Interviewer: The target is a DUF1971 domain-containing protein from Gammaproteobacteria.

Its sequence: MQRVIEGFHLDRFQEWVAELECGHELQMKHNPPYMECRWIGTGKGRQEHIGDSVECVDCDMPKIPDGMTLVETTRVYQRSDMPSEWQTGFSTEPGVWARVVVKEGMLQFVIEPGVPASRGFLLDKGFAGVMAPDLTHSLSPAMGDVQFYIEYYSA

The starting minibinder: SPELENIYYQLKHILQHRPLSKKIEKHLEDLIMFIKNVLESGEDKYKEVERRFQEFAKALSKEQ

In silico complex, binder last:
């Protein structure tokens, strides 16, 4: 979702975050290799970007529509046996939604990998991912092993 | 290390947006700070980062 920048502040690690109109915060990634925002280091640069529209990753985690039916649950996958193509990019069938459920460890979940508008999430037992149809997604273990499964939903 | 930097920012995102107990919040802050120090020093401590990450993931999972 496109959201307007309303302000900036330094987080507890002395790195800049943008305050978005939705109440979410955007990491400005101004240190290498994520040097996306050279202007963030000056008060003038920050002031000039208040009112800009940016993509909010937290507003972009899809929600499975009401009335969808669970039609398949996969087996549990681990780092050693997950499909390798899931780590580069894959999509559900048209009209099919999915929930990525972590049992143990953590799983990197990326919406639209390899493009500037990509959105990354770290999934865990208490935070599932949602795959909307028509988007490409990737899954990869974060650090160490993971156990996860996928639930598919259809009308 | 692009992978380690990505994990660093993803962990900060969890700290910012997830409701966490004080115990888990402290654990996460310590992990983030350790990773930040590794990134700034350039030392090869990937195995120790992985160990600490897995201990955090286990602690978080127990509170879910």
């Amino acid at each position: 979702m496109q959201r307007v920048i309303e302000g900036f502040h330094l987080d507890r690690f002395q790195e800049w975050v943008a305050e978005l109109e939705c109440g979410h915060e955007l990491q400005m990634k101004h240190n290498p290799p994520y040097m996306e925002c050279r202007w963030i280091g000056t008060g003038k640069g920050r002031q000039e970007h208040i009112g800009d529209s940016v993509e909010c990753v937290d507003c972009d985690m899809p929600k499975i529509p009401d009335g969808m039916t669970l039609v398949e649950t996969t087996r549990v996958y681990q780092r050693s046996d997950m499909p390798s193509e899931w780590q580069t990019g894959f999509s559900t069938e048209p009209g099919v939604w999915a929930r990525v459920v972590v049992k143990e460890g953590m799983l990197q979940f990326v919406i639209e990998p390899g493009v500037p508008a990509s959105r990354g999430f770290l999934l865990d037992k208490g935070f599932a991912g949602v795959m909307a149809p028509d988007l490409t997604h990737s899954l990869s273990p974060a650090m160490g092993d993971v156990q996860f499964y996928i639930e598919y939903y259809s009308a | 290390s692009p992978e380690l930097e990505n994990i660093y920012y993803q962990l900060k995102h969890i700290l910012q947006h997830r409701p966490l107990s004080k115990k888990i919040e402290k654990h996460l802050e310590d992990l983030i700070m350790f990773i930040k120090n590794v990134l700034e020093s350039g030392e090869d401590k990937y195995k120790e980062v992985e160990r600490r990450f897995q201990e955090f993931a286990k602690a978080l999972s127990k509170e879910q």

Designer: All structures, and all verdicts on whether binding strengthens, weakens or holds, are computed rather than measured.

Interviewer: The first round puts tyrosine in place of Gln16, in the binder's first helix. What happens?

Designer: Gln16 hydrogen-bonds to the target's Gln27. The variant ranks about the same, so the start remains the working design. Tyrosine instead lies against target Asp11 and hydrogen-bonds to it, which looks like an even trade of polar contacts.

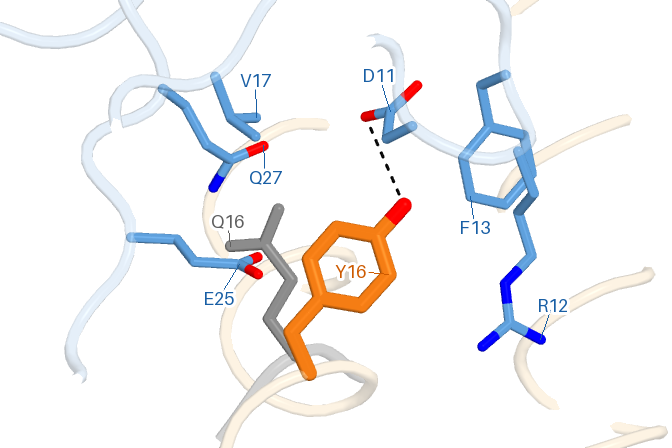
Tyrosine in place of Gln16 near target Asp11 and Gln27, with the old side chain gray, the new one orange and target residues blue. Here and below, any dashes link polar atoms that lie close in one sampled model; a bond that most other predictions lack is treated as absent in the text.

Interviewer: What about leucine in place of Gln10, on the same helix?

Designer: Gln10 rests against target Gln108 and Leu122. The modelled interaction gets stronger, and this becomes the working design. Leucine covers the target's Gly120, Phe121 and Leu122, a largely nonpolar stretch of strand that probably suits a hydrocarbon better than an amide.

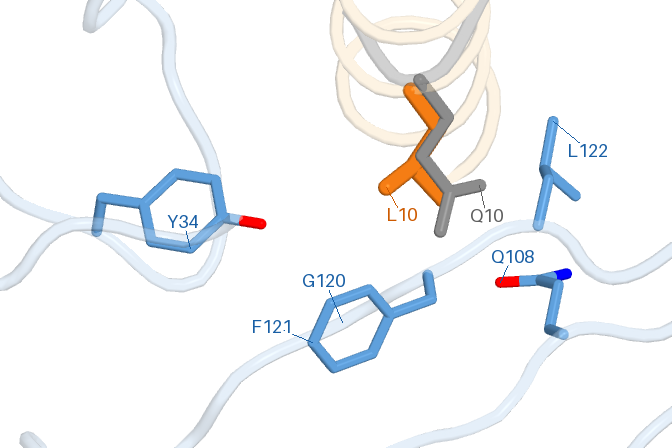
Leucine in place of Gln10, with target Gln108, Gly120, Phe121 and Leu122.

Interviewer: And asparagine in place of Tyr8, together with phenylalanine in place of Leu10?

Designer: Both sit in the first helix, where Tyr8 hydrogen-bonds to target Glu15 and Leu10 covers that strand. The pair ranks lower and is dropped. Phenylalanine keeps the strand contacts and adds target Gln108, but asparagine finds no lasting partner. Losing the tyrosine's contact may be the cost, though the bulkier ring could also contribute.

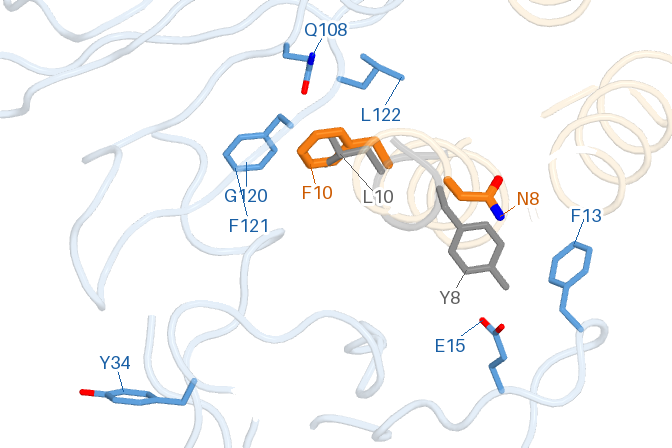
Asparagine in place of Tyr8 and phenylalanine in place of Leu10, with target Glu15, Gln108 and Phe121.

Interviewer: How does glutamine in place of Ile7 fare?

Designer: This first-helix isoleucine touches target Gln108 and Ala142. The modelled interaction weakens, so Ile7 stays. Glutamine hydrogen-bonds to target Gln108 and meets Met143, but that bond may not repay the cost of taking an amide out of water.

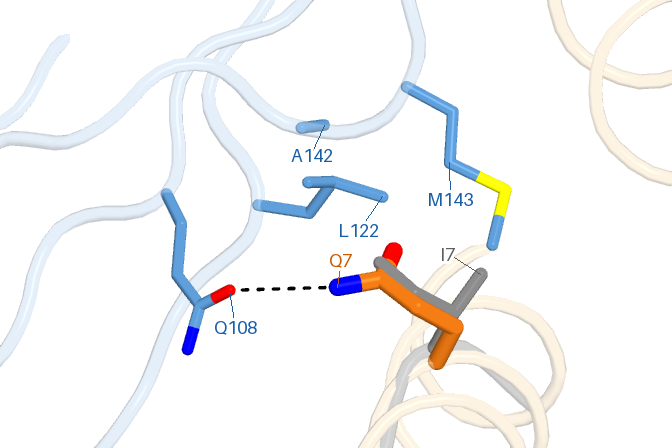
Glutamine in place of Ile7, with target Gln108, Ala142 and Met143.

Interviewer: In the third helix, what does valine in place of Phe53 do?

Designer: Phe53 spans the target's Met106, Ala142 and Met143. The variant ranks far lower and is set aside. Valine reaches only Met143, and new hydrogen bonds from binder Gln54 to the target backbone don't compensate. Bridging the two methionines seems to need a large side chain.

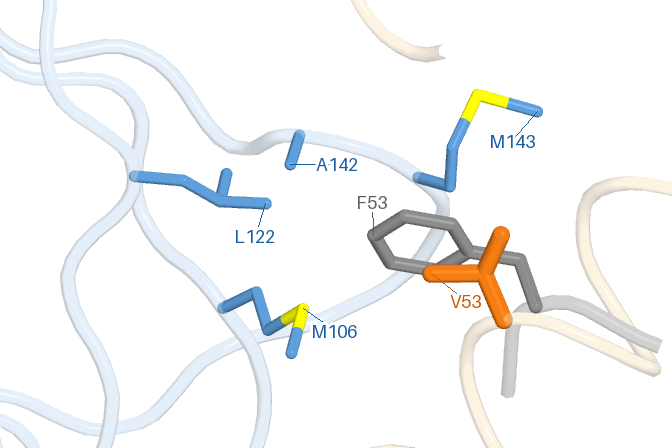
Valine in place of Phe53, with target Met106, Ala142 and Met143.

Interviewer: Back in the first helix, glutamine in place of His13?

Designer: His13 contacts target Val57 and hydrogen-bonds to Asp58. Glutamine ranks higher and joins the working design. It bonds to the backbone of target Gly120, so its flexible amide may help secure the strand that binder Leu10 already covers.

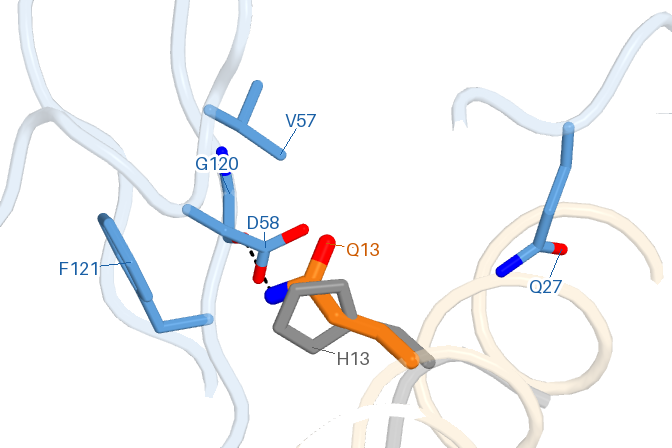
Glutamine in place of His13, with target Val57, Asp58 and Gly120.

Interviewer: What comes of leucine in place of Glu5, plus tyrosine in place of Phe53?

Designer: Glu5, in the first helix, leans on target Tyr34, while Phe53 now touches target Met106, Leu122, Ala142 and Met143. Together the mutations strengthen the modelled interaction, and both are carried forward. Leucine still meets Tyr34, plausibly a better match for its ring, and the new tyrosine still bridges both methionines. Neither can be credited alone.

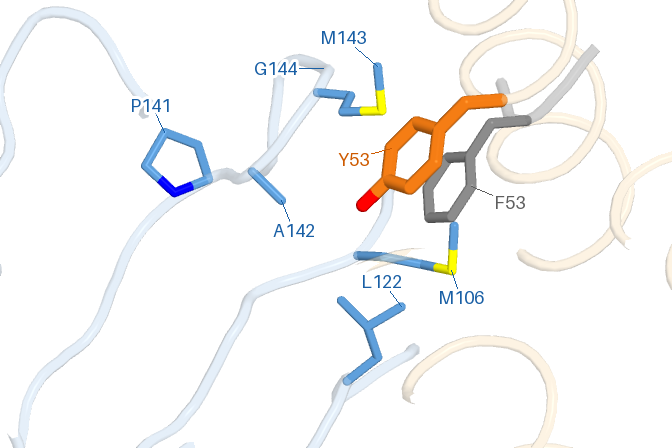
Tyrosine in place of Phe53, with target Met106, Leu122, Ala142 and Met143.

Interviewer: And glutamine in place of Leu10, restoring the starting residue?

Designer: Here Leu10 contacts target Gln108, Gly120, Phe121 and Leu122. The reversal ranks far lower, so leucine stays. Glutamine hydrogen-bonds to Gln108 and keeps Leu122, but lets go of Gly120 and Phe121. Again, nonpolar coverage appears to be worth more here than a hydrogen bond.

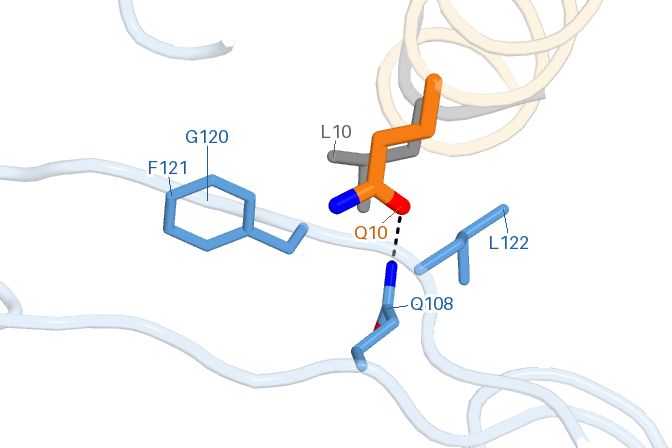
Glutamine in place of Leu10, with target Gln108, Gly120, Phe121 and Leu122.

Interviewer: How about valine in place of both Leu11 and Phe56?

Designer: Leu11, in the first helix, sits against target Leu122, and Phe56, in the third, against target Met106. The modelled interaction gets much weaker, and neither mutation is kept. Each valine only grazes its partner, suggesting looser hydrophobic packing, though their shares of the loss can't be separated.

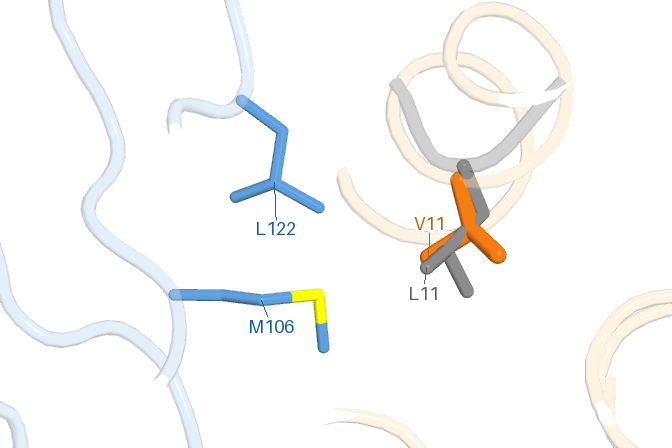
Valine in place of Leu11, with target Met106 and Leu122.

Interviewer: What happens with phenylalanine in place of Glu50?

Designer: Glu50 lies along target Met143 from the third helix. This variant ranks far below the working design. The ring touches Met143 and target Gly144, but binder Gln54 loses its hydrogen bond to the Met143 backbone. The added bulk may disturb the fit against that loop.

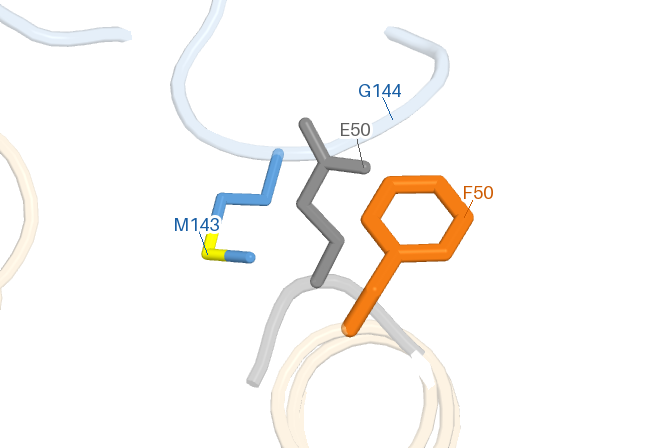
Phenylalanine in place of Glu50, with target Met143 and Gly144.

Interviewer: And tyrosine in place of Ile14, with valine in place of Leu39?

Designer: Ile14, in the first helix, touches target Leu122; Leu39, in the second, has no consistent target partner. The pair ranks much lower and is discarded. Tyrosine adds a hydrogen bond to target Asp124, and valine stays off the interface. However, binder Leu10 loses Leu122, and binder Glu40 nears the similarly charged target Glu15. Crowding, repulsion or poorer packing within the binder could each contribute.

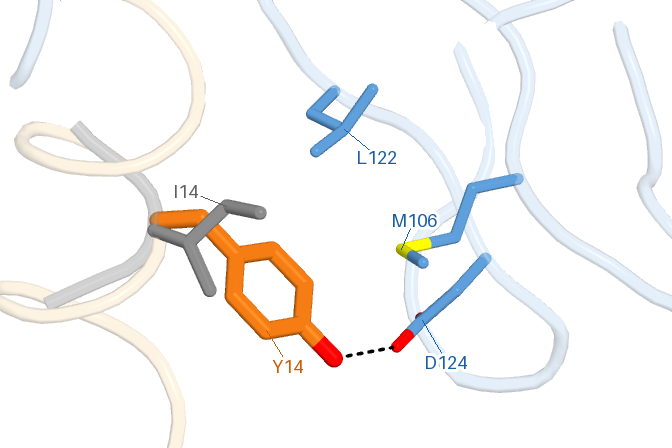
Tyrosine in place of Ile14, with target Leu122 and Asp124.

Interviewer: This round has tryptophan in place of His17 and threonine in place of Ala57. How does it compare?

Designer: His17 ends the first helix against target Phe127, and Ala57, in the third, nestles against target Gly105 and Met106. The modelled interaction weakens sharply, so both originals stay. Tryptophan bonds to target Asp58 instead, threonine loses Gly105, and binder Leu60 loses Met106. Either larger residue might unsettle a close fit.

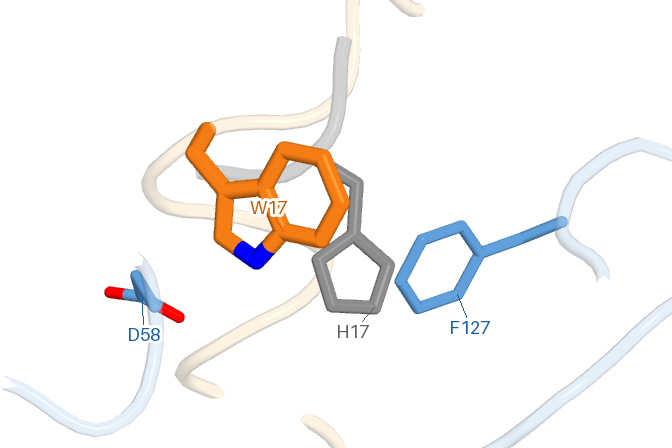
Tryptophan in place of His17, with the old binder laid onto the new pose beside target Asp58 and Phe127.

Interviewer: What about tyrosine in place of Phe56?

Designer: Phe56 presses on target Met106. Tyrosine ranks far lower and is not adopted. It still touches Met106, so its own contacts don't explain the drop. Its hydroxyl may be poorly accommodated, and farther away binder Gln16 and His17 lose target Glu25 and Phe127, respectively.

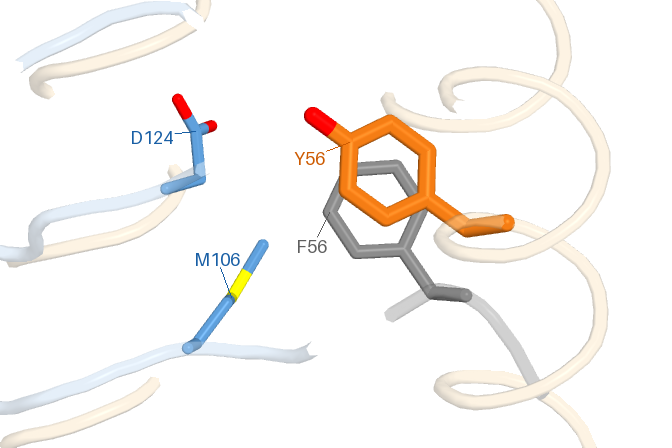
Tyrosine in place of Phe56, with target Met106 and Asp124.

Interviewer: And threonine in place of His17, alongside alanine in place of Ser61?

Designer: His17 meets target Phe127, while Ser61, in the third helix, touches target Glu104 and hydrogen-bonds to the Gly105 backbone. The modelled interaction is much weaker, leaving the working design unchanged. Threonine contacts target Asp58, and alanine, with no hydroxyl to offer, merely brushes target Lys125. Either the lost ring contact or the lost bond could matter.

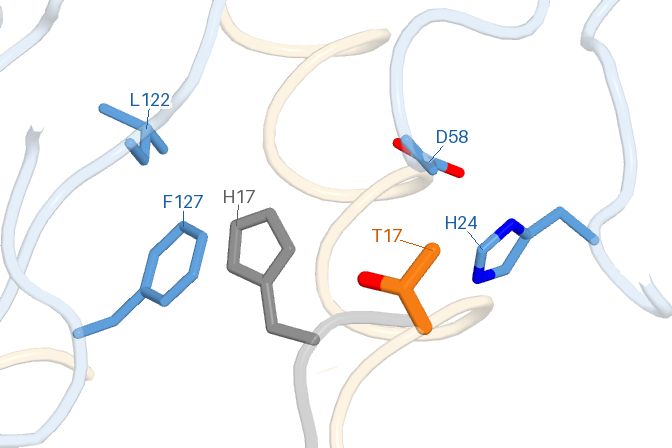
Threonine in place of His17, with target Asp58 and Phe127.

Interviewer: In the second helix, what does valine in place of Ile32 do?

Designer: Ile32 rests on target Phe13. The ranking is essentially unchanged, and isoleucine is retained. Valine reaches the same ring, so the extra carbon seems dispensable.

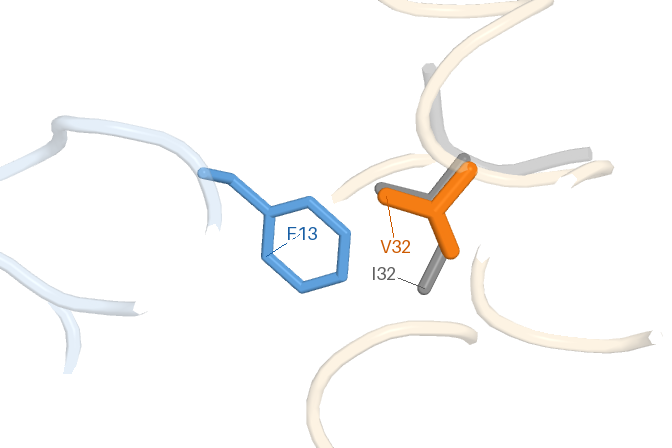
Valine in place of Ile32, with target Phe13.

Interviewer: How does phenylalanine in place of Leu5 fare?

Designer: Leu5 touches target Tyr34 near the start of the first helix. The variant ranks lower, so leucine remains. The ring keeps Tyr34 and adds target Pro33, but binder Tyr9 and Gln16 lose backbone-mediated hydrogen bonds with target Gln27 and Glu25. The larger group may nudge the helix out of position.

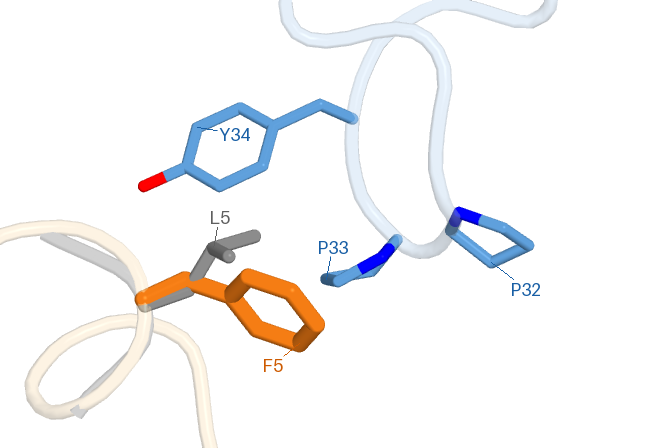
Phenylalanine in place of Leu5, with target Pro33 and Tyr34.

Interviewer: And valine in place of Gln13, on that same helix?

Designer: Gln13 hydrogen-bonds to the backbone of target Gly120. The modelled interaction gets far weaker, and glutamine stays. Valine's side chain cannot make that bond and scarcely reaches target Asp58. Histidine and glutamine both found hydrogen-bond partners, so this position probably needs reach and polarity.

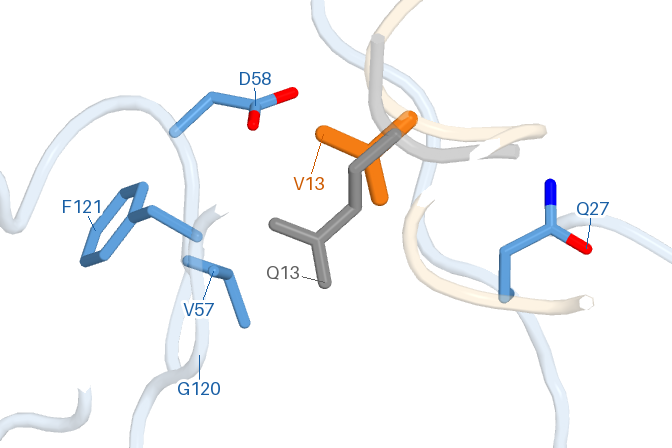
Valine in place of Gln13, with target Asp58 and Gly120.

Interviewer: Which design ranks highest overall?

Designer: The one with leucine in place of both Glu5 and Gln10, glutamine in place of His13 and tyrosine in place of Phe53. It ranks far higher than the start, and its interface is predicted with confidence.

Its sequence: SPELLNIYYLLKQILQHRPLSKKIEKHLEDLIMFIKNVLESGEDKYKEVERRYQEFAKALSKEQ

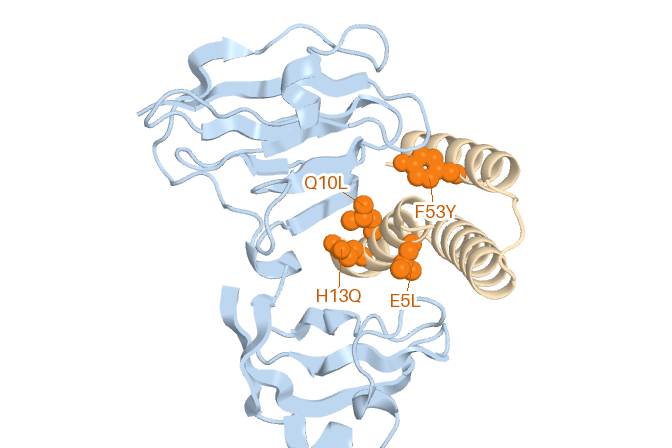
The final complex, with the target pale blue, the binder pale orange and side chains that differ from the start as orange spheres.

Interviewer: So what does this target want from a binder?

Designer: On the binder's first helix, the predictions favor leucine at 10 over the target's Gly120 to Leu122 strand, glutamine at 13 bonding to that backbone, and nonpolar isoleucine at 7. Leucine at 5 does better than phenylalanine against target Tyr34. On the third helix, they favor an aromatic ring at 53 bridging target Met106 and Met143, with phenylalanine at 56 beside Met106.

Binder Tyr8, Leu11, Ile14, His17, Ala57 and Ser61 look worth keeping, though each changes only in a paired mutation. Salt bridges to target Asp11, Arg12, Glu15 and Asp124 appear in the model but go untested. Binder positions 16 and 32 show some tolerance.

The predictions argue against valine at binder positions 13 and 53, glutamine at 7 and 10, phenylalanine at 50 and an added hydroxyl at 56. They favor preserving the fit of the whole interface, since several variants gain a local contact and still rank lower.